# A nanobody against the helix and strand face of PncC

The most distinctive residue of this site on nicotinamide-nucleotide amidohydrolase PncC was a tyrosine, projecting from a helix that ran between the enzyme's N-terminus and a short stretch of strand. All the structures and binding effects described here were computed, not measured.

Target sequence: MNIPMQAVSFLTSRGLKLATAESCTGGQIASYLASVPGSGACLDVGFVSYSPSGKAGFLGVRRTTMEQFGLTSEEVAHEMAEGVLRQEGCCADVAVSNTGLADAAPEGGPPAGTQCFAWSFRTRNGELLTFTETRLFPGDRNEVRSAAALYALSRIEHYFDRLPRTQREHSQRTSP

Starting nanobody: EVQLVESGGGLVQAGGSLRLSCVASGITIEYLPLAWYRQPPGNERDWVATIIGDLITYADSVKGRFTVSRDNAKNTLYLQMNSLEPEDTATYYCWDQTNQIWGQGTLVTVSS

A model of the two together, with the target as the first chain:
Amino acid sequence: MNIPMQAVSFLTSRGLKLATAESCTGGQIASYLASVPGSGACLDVGFVSYSPSGKAGFLGVRRTTMEQFGLTSEEVAHEMAEGVLRQEGCCADVAVSNTGLADAAPEGGPPAGTQCFAWSFRTRNGELLTFTETRLFPGDRNEVRSAAALYALSRIEHYFDRLPRTQREHSQRTSP
Amino acid sequence: EVQLVESGGGLVQAGGSLRLSCVASGITIEYLPLAWYRQPPGNERDWVATIIGDLITYADSVKGRFTVSRDNAKNTLYLQMNSLEPEDTATYYCWDQTNQIWGQGTLVTVSS
């Protein structure tokens, strides 16, 4: 079973719906998940926000966070993931976000291939629990983007299992 | 405890072949993002190849000559190296990207 199939199997077996907030991966996290038959049961919504204005305006990423930590940072990824879950009408139980550099390294910033991620989970009391990672992926632009998207999906179950047991029971959402 | 142990290095003539093994313990490698790196004498480690799920990517310098494969039953990652050149001389390392753990390395020497 490949990574997208494992992610769909996990999400559907737990009744979880996923939302995505993607920058560098450009929609590939959602696209990999959607390629699996039956993924409509667990894929809720995906955002692609390349620009700082898109991140701020649609996902609520604070401009001070982007200024202080840079666009390729766990702090920005954190706010992207939580921002998706805070959207009015969002029914997702978990969000995964990505912001990163595929093939260019700004002076003074992280090296090319650096990818930041967040996985954010909704609890029954309305709080969000969020985990973050930074990883460096070798290869050309599209190889980096593809590897980062698969990596994001591969870690959903890991971080779900790290939630406190009571939070795992409360993070599930009853579908209409 | 997670450990990666490489083996299969040795001396080979140019144009020859070797297969390296990386045996993992303390983790199951089937879905784990793993990589091969190499460190030529006196130089920094260079990326060789990455495997994540069904996605395999290669550095341009080895593409078409090197092949990565995985044996899940043996919890082992392989690097098949064909058409070896003297420039392939290096210590080869297996790397677990998730846990950020290196193996100890195995030396490959390609003689002209």
């Amino acid at each position: 079973m490949n990574i997208p199939m494992q992610a769909v199997s996990f999400l559907t077996s737990r009744g979880l719906k996923l939302a995505t907030a993607e920058s560098c991966t450009g929609g590939q996290i959602a696209s990999y998940l959607a390629s699996v038959p039956g993924s409509g049961a667990c894929l809720d919504v995906g955002f692609v926000s390349y620009s700082p204005s898109g991140k701020a305006g649609f996902l609520g990423v604070r401009r001070t966070t982007m200024e202080q930590f840079g666009l390729t940072s766990e702090e920005v990824a954190h706010e992207m993931a939580e921002g998706v879950l805070r959207q009015e009408g969002c029914c997702a139980d978990v969000a995964v976000s990505n912001t990163g550099l595929a093939d260019a390294a700004p002076e003074g910033g992280p090296p090319a291939g650096t990818q930041c991620f967040a996985w954010s989970f909704r609890t029954r009391n309305g709080e969000l629990l969020t985990f973050t990672e930074t990883r460096l992926f070798p290869g050309d632009r599209n190889e980096v983007r593809s590897a980062a998207a698969l990596y994001a999906l591969s870690r959903i179950e890991h971080y779900f299992d790290r939630l406190p047991r009571t939070q795992r029971e409360h993070s599930q959402r009853t579908s209409p | 405890e997670v450990q990666l142990v490489e083996s299969g290095g040795g001396l080979v003539q140019a144009g020859g072949s070797l297969r390296l093994s990386c045996v993992a313990s303390g983790i199951t490698i089937e879905y784990l993002p793993l990589a091969w790196y190499r460190q030529p004498p006196g130089n920094e480690r260079d990326w060789v190849a990455t495997i994540i799920g069904d996605l395999i990517t290669y550095a341009d310098s080895v593409k078409g000559r090197f092949t990565v494969s995985r044996d899940n039953a043996k919890n082992t990652l392989y690097l098949q190296m064909n058409s070896l050149e003297p420039e392939d001389t290096a210590t080869y390392y297996c790397w677990d990207q998730t846990n950020q753990i290196w193996g100890q390395g195995t030396l490959v020497t390609v003689s002209s």

Numbering is sequential along each chain, with no antibody scheme applied. That tyrosine, Tyr151, shared its helix with Glu143, Ser146, Ala147, Leu150 and Arg155. In the starting model, the nanobody's CDR2 lay along this helix, CDR1 reached the target's N-terminus, and CDR3 met the strand from Arg135 to Phe137. Framework Trp47 rested on the target's Pro138 and Gly139. Each mutant was made from the current lead, initially the starting nanobody, and compared with it.

## The helix face and the neighbouring strand

With L55N, in CDR2, predicted binding went down sharply. The binder's Leu55 had lain against Ser146, Ala147 and Leu150 of the target, whereas the mutant could not be placed reliably. Asparagine is close to leucine in size but polar, and its amide probably suited this largely nonpolar patch poorly.

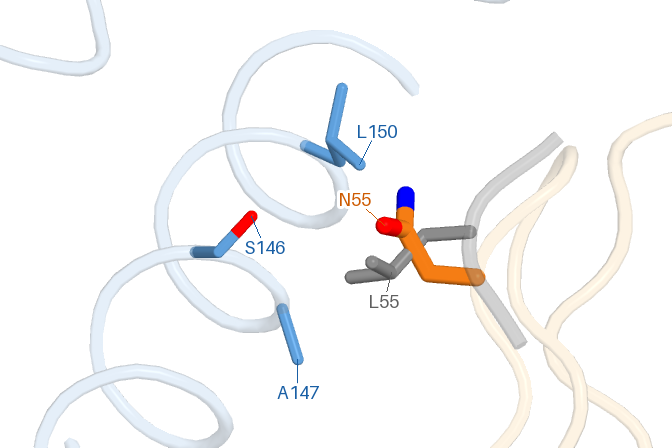
L55N beside target Ser146, Ala147 and Leu150, with the old side chain gray, the new one orange and the target's residues blue. Throughout, dashed lines are the polar contacts of just the one model drawn; only those that persist from model to model count as bonds in the text.

The CDR3 mutant Q97Y was judged worse than the current lead in modelled binding. The binder's Gln97 had hydrogen-bonded through its backbone to target Arg135, made another hydrogen bond to the backbone of Leu136, and leaned on Phe137. Tyrosine gave no dependable model, perhaps because a rigid ring could not stand in for an amide beside the strand.

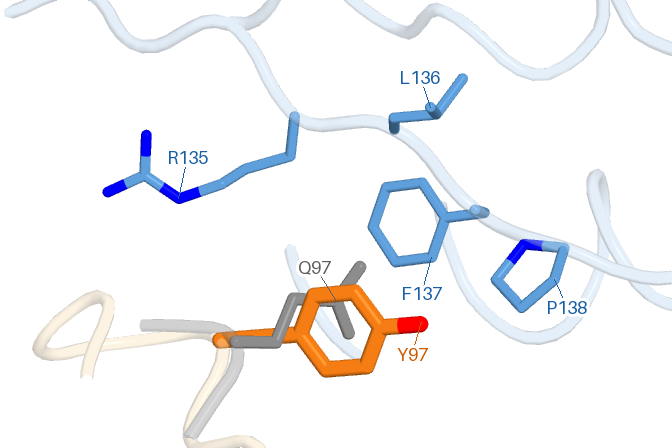
Q97Y, laid onto the earlier design's pose, with target Arg135, Leu136, Phe137 and Pro138.

The pair P33D and I52L greatly impaired predicted binding. Pro33 in CDR1 had sat against the target's Tyr151, while Ile52 in CDR2 had nestled among Ile3, Ala147, Leu150 and Tyr151. The mutant's position on the target was uncertain. A carboxylate near an aromatic surface could have been costly, as could the altered branching at 52, but the effects could not be separated.

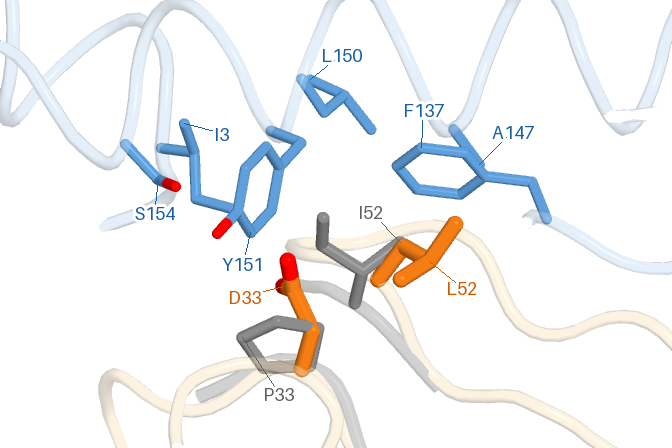
P33D and I52L, laid onto the earlier design's pose, near target Ile3, Phe137, Ala147, Leu150 and Tyr151.

The expected effect on affinity of T50W with Q97N was beneficial. In CDR2, Thr50 had only grazed the target's Pro138, whereas tryptophan reached Ala147 on the helix. Asn97 kept the backbone hydrogen bond to Arg135, although the glutamine's contacts with Leu136 and Phe137 were absent from this model. The indole plausibly filled space that threonine had left empty, but neither change was tested alone. Both were carried into the current lead.

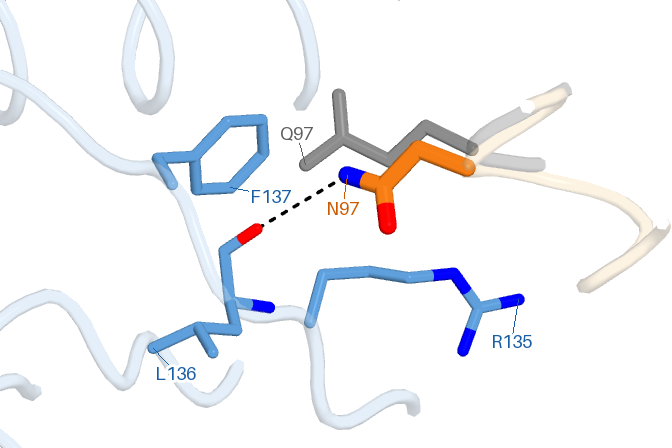
Q97N beside target Arg135, Leu136 and Phe137.

## CDR2 and CDR3 at the helix and strand

I52T strongly disfavored binding in the prediction. The binder's Ile52 had bridged target Ile3 and the helix residues Ala147, Leu150 and Tyr151, and with threonine no convincing complex emerged. Threonine keeps the β-branch but is shorter and carries a hydroxyl, so it probably underfilled this hydrophobic hollow while bringing a polar group into it.

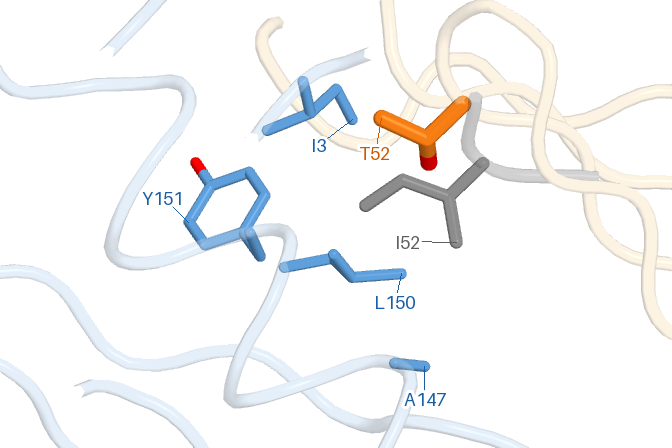
I52T among target Ile3, Ala147, Leu150 and Tyr151.

With N97S, computed binding fell steeply. The binder's Asn97 had held target Arg135 through a backbone hydrogen bond, and the serine mutant had no trustworthy placement. Serine offers the same backbone atoms, so the side chain evidently mattered too, perhaps by shaping CDR3 or by reaching towards the strand.

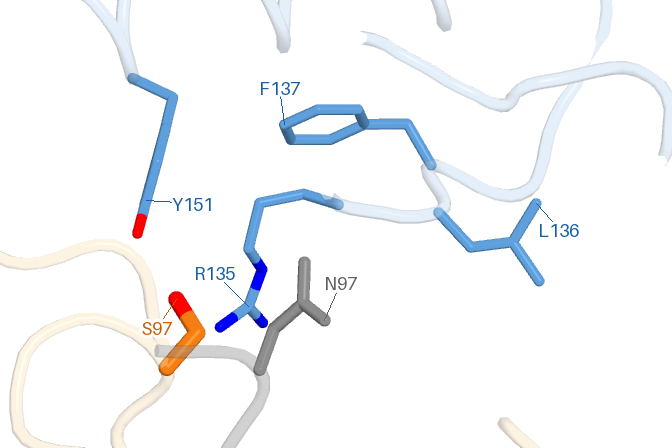
N97S with target Arg135, Leu136, Phe137 and Tyr151.

The D54G mutant was judged far worse than the current lead for predicted binding. Asp54 in CDR2 had merely brushed the target's Asn2, yet the glycine version could not be docked with any certainty. So slight a contact did not explain the loss. A second glycine next to the binder's Gly53 may have loosened the turn between Ile52 and Leu55.

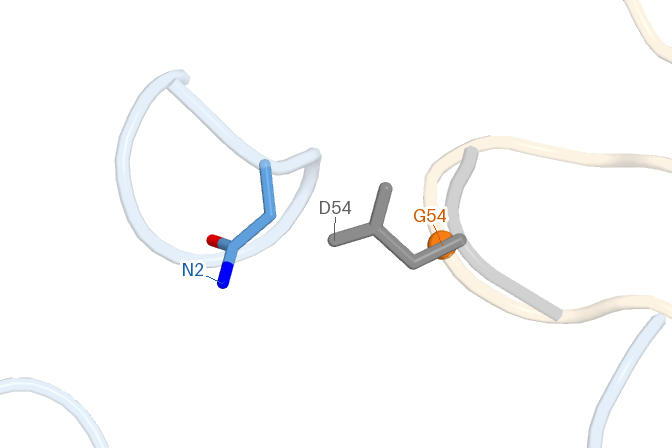
D54G near target Asn2.

N97R severely impaired modelled binding. In place of the binder's Asn97 and its backbone link to target Arg135, the calculation gave no settled arrangement. Arginine is long and would bring positive charge close to that target arginine. Together with the tyrosine and serine results, this suggested a position suited to a neutral amide of moderate size.

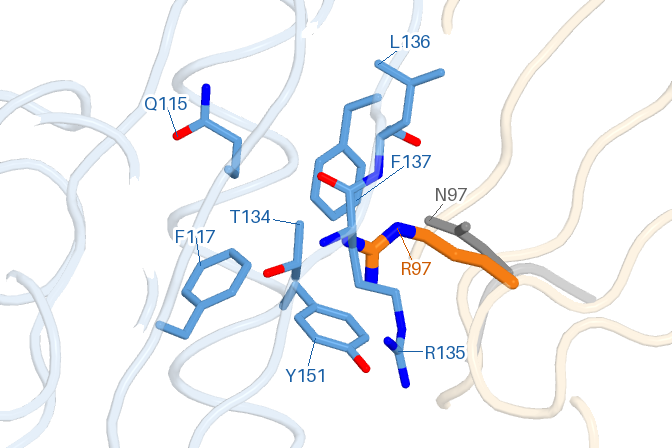
N97R, laid onto the earlier design's pose, with nearby target residues including Arg135, Leu136, Phe137 and Tyr151.

The expected effect of L55I on affinity was strongly detrimental. The binder's leucine had covered target Ser146, Ala147 and Leu150, but its isomer yielded no reliable complex. Since both asparagine and isoleucine had fared badly, the position seemed to need leucine's shape as well as its hydrophobicity. Branching next to the backbone may have suited the CDR2 turn poorly.

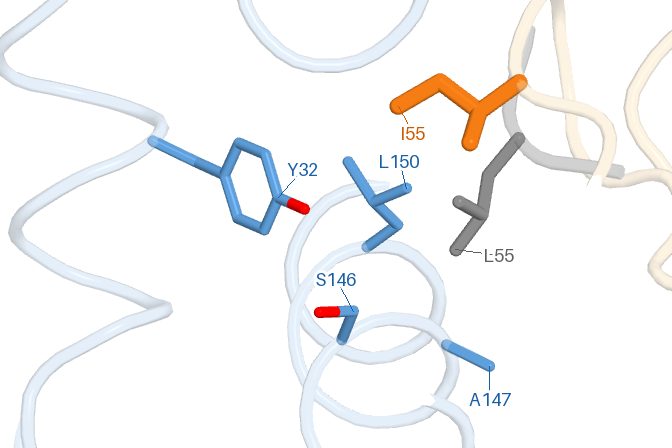
L55I with target Tyr32, Ser146, Ala147 and Leu150.

## The N-terminal patch and the flank of CDR2

Together, Y31D and T57S heavily disfavored predicted binding. Tyr31 in CDR1 had hydrogen-bonded to the backbone of target Met1 and lain across Met1, Asn2, Ile3 and Gln6, while Thr57 in CDR2 had rested on Glu143. The mutant's binding mode was unresolved. Trading a broad ring for a short acid looked the bigger disturbance, but the loss of threonine's methyl group could also have contributed.

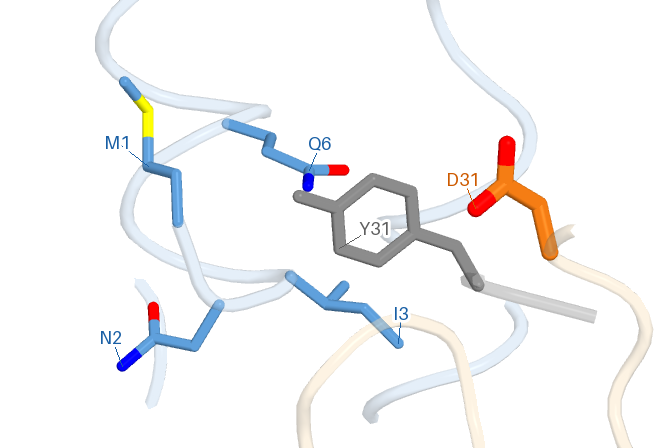
Y31D against target Met1, Asn2, Ile3 and Gln6.

With I56K, predicted binding went up. Neither isoleucine nor lysine at this CDR2 position made lasting contact with the target, so the contacts offered no explanation. Lysine may simply have suited an exposed position better. The change joined the current lead.

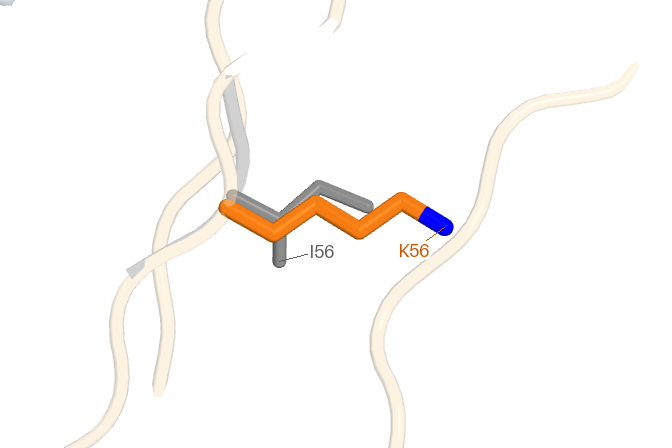
I56K, with no target residue close enough to be drawn.

## Around Phe137 and Pro138

The CDR1 mutant P33N was judged far better than the current lead in computed binding. Proline had lain against the target's Tyr151, whereas asparagine sat against Phe137. Elsewhere in the binder, Trp50 gave up Phe137 and gained contact with Glu143, Thr57 formed a hydrogen bond to Glu143, Gln100 came against Arg135, and Leu55 lost touch with Ala147.

This looked like a resettling of the whole interface, perhaps allowed by removing proline's backbone constraint. Aspartate would have removed it too, but that change had been charged and accompanied by I52L, so it was no clean comparison. Asn33 was kept in the current lead.

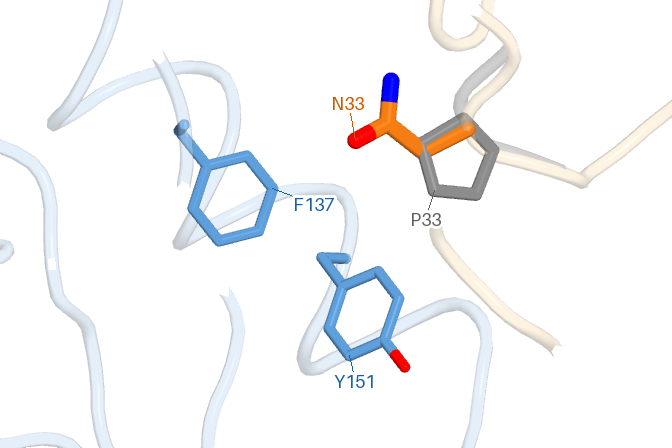
P33N with target Phe137 and Tyr151.

W50V greatly impaired predicted binding. The binder's Trp50 had by then been hydrogen-bonding to the backbone of target Pro138 and spanning Pro138, Glu143 and Ala147. Valine touched only Pro138, and the hydrogen bond from Thr57 to Glu143 also disappeared. The indole apparently supplied both a donor and the reach to join loop and helix, neither of which valine could offer.

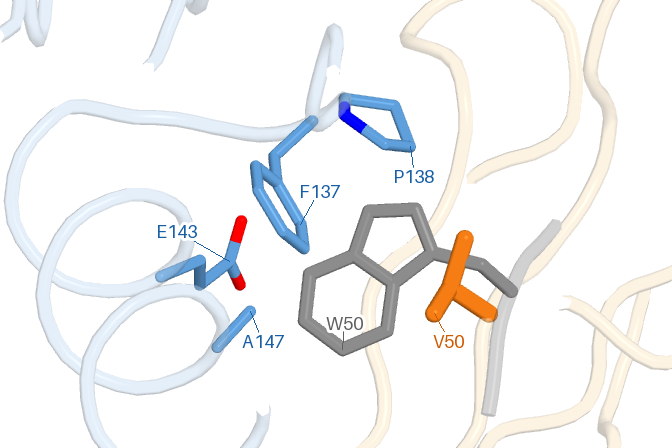
W50V with target Phe137, Pro138, Glu143 and Ala147.

## The rim of the site

The expected effect on affinity of Y31G with L55I was severely detrimental. Glycine lost the binder tyrosine's hydrogen bond to target Met1 and its cover of Met1, Ile3 and Gln6, leaving only glancing contact with Ile3 and Ser154. Ile55 still met Ser146 and Leu150, as leucine had. The contacts pointed to the missing ring, but L55I alone had fared very badly in an earlier lead, so either change could have been responsible.

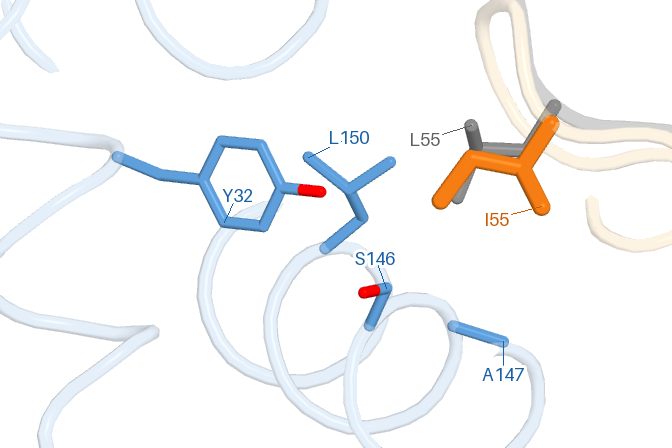
L55I with target Tyr32, Ser146, Ala147 and Leu150.

N99W, in CDR3, strongly disfavored modelled binding. The binder's Asn99 had only skimmed target Arg155, and the tryptophan mutant found no credible fit. Indoles can stack on arginine, but this one may have crowded the rim or distorted the loop. The contacts did not settle which.

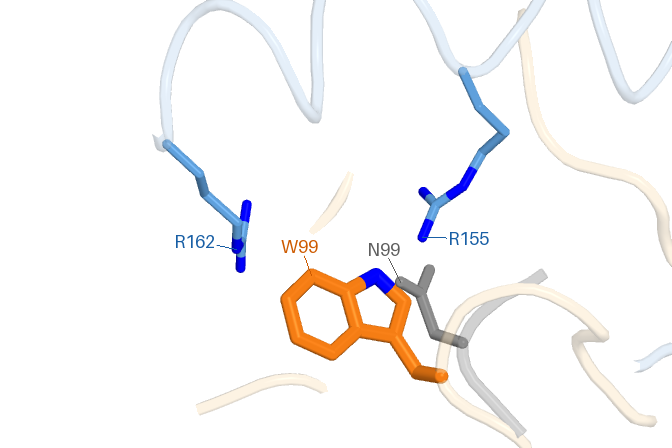
N99W, laid onto the earlier design's pose, near target Arg155 and Arg162.

## What the site asks of a binder

The best design carried P33N, T50W, I56K and Q97N. Its predicted binding was far better than that of the starting nanobody, and its interface was modelled with confidence.

Final sequence: EVQLVESGGGLVQAGGSLRLSCVASGITIEYLNLAWYRQPPGNERDWVAWIIGDLKTYADSVKGRFTVSRDNAKNTLYLQMNSLEPEDTATYYCWDNTNQIWGQGTLVTVSS

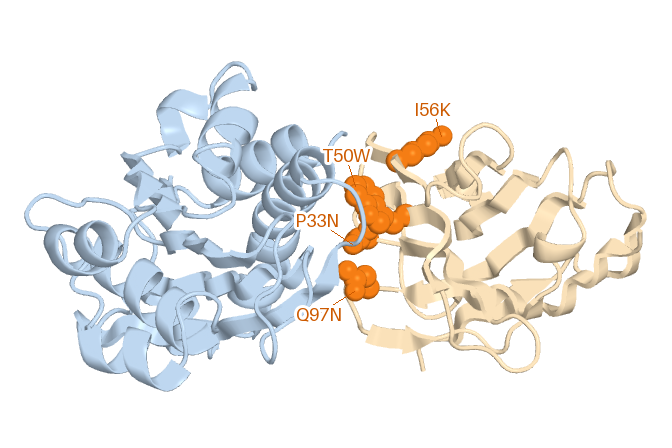
The whole final complex, with the target pale blue, the binder pale orange and the side chains that differ from the start as orange spheres.

On the helix, the predictions favored closely fitted hydrophobic side chains from the binder: Ile52 among target Ile3, Ala147, Leu150 and Tyr151, and Leu55 on Ser146 and Leu150. They also favored Trp50, reaching from Pro138 to the helix, supported by Thr57 hydrogen-bonded to Glu143 and the untested Trp47 on the target's loop.

Along the strand, they favored neutral amides, with the binder's Asn33 against Phe137 and Asn97 hydrogen-bonded to Arg135 and the Leu136 backbone. Thr98 added a backbone bond to Arg135 and rested on Tyr151 and Arg155. Tyr31 covered the target's N-terminus, although it was never changed alone, and lysine was preferred to isoleucine at the binder's position 56.

The predictions argued against small polar residues at binder positions 52 and 55, β-branching at 55, a small side chain at 50, and tyrosine, serine or arginine at 97. They also warned against treating light contacts as free positions, since glycine at 54 and tryptophan at 99 both came at a heavy computed cost.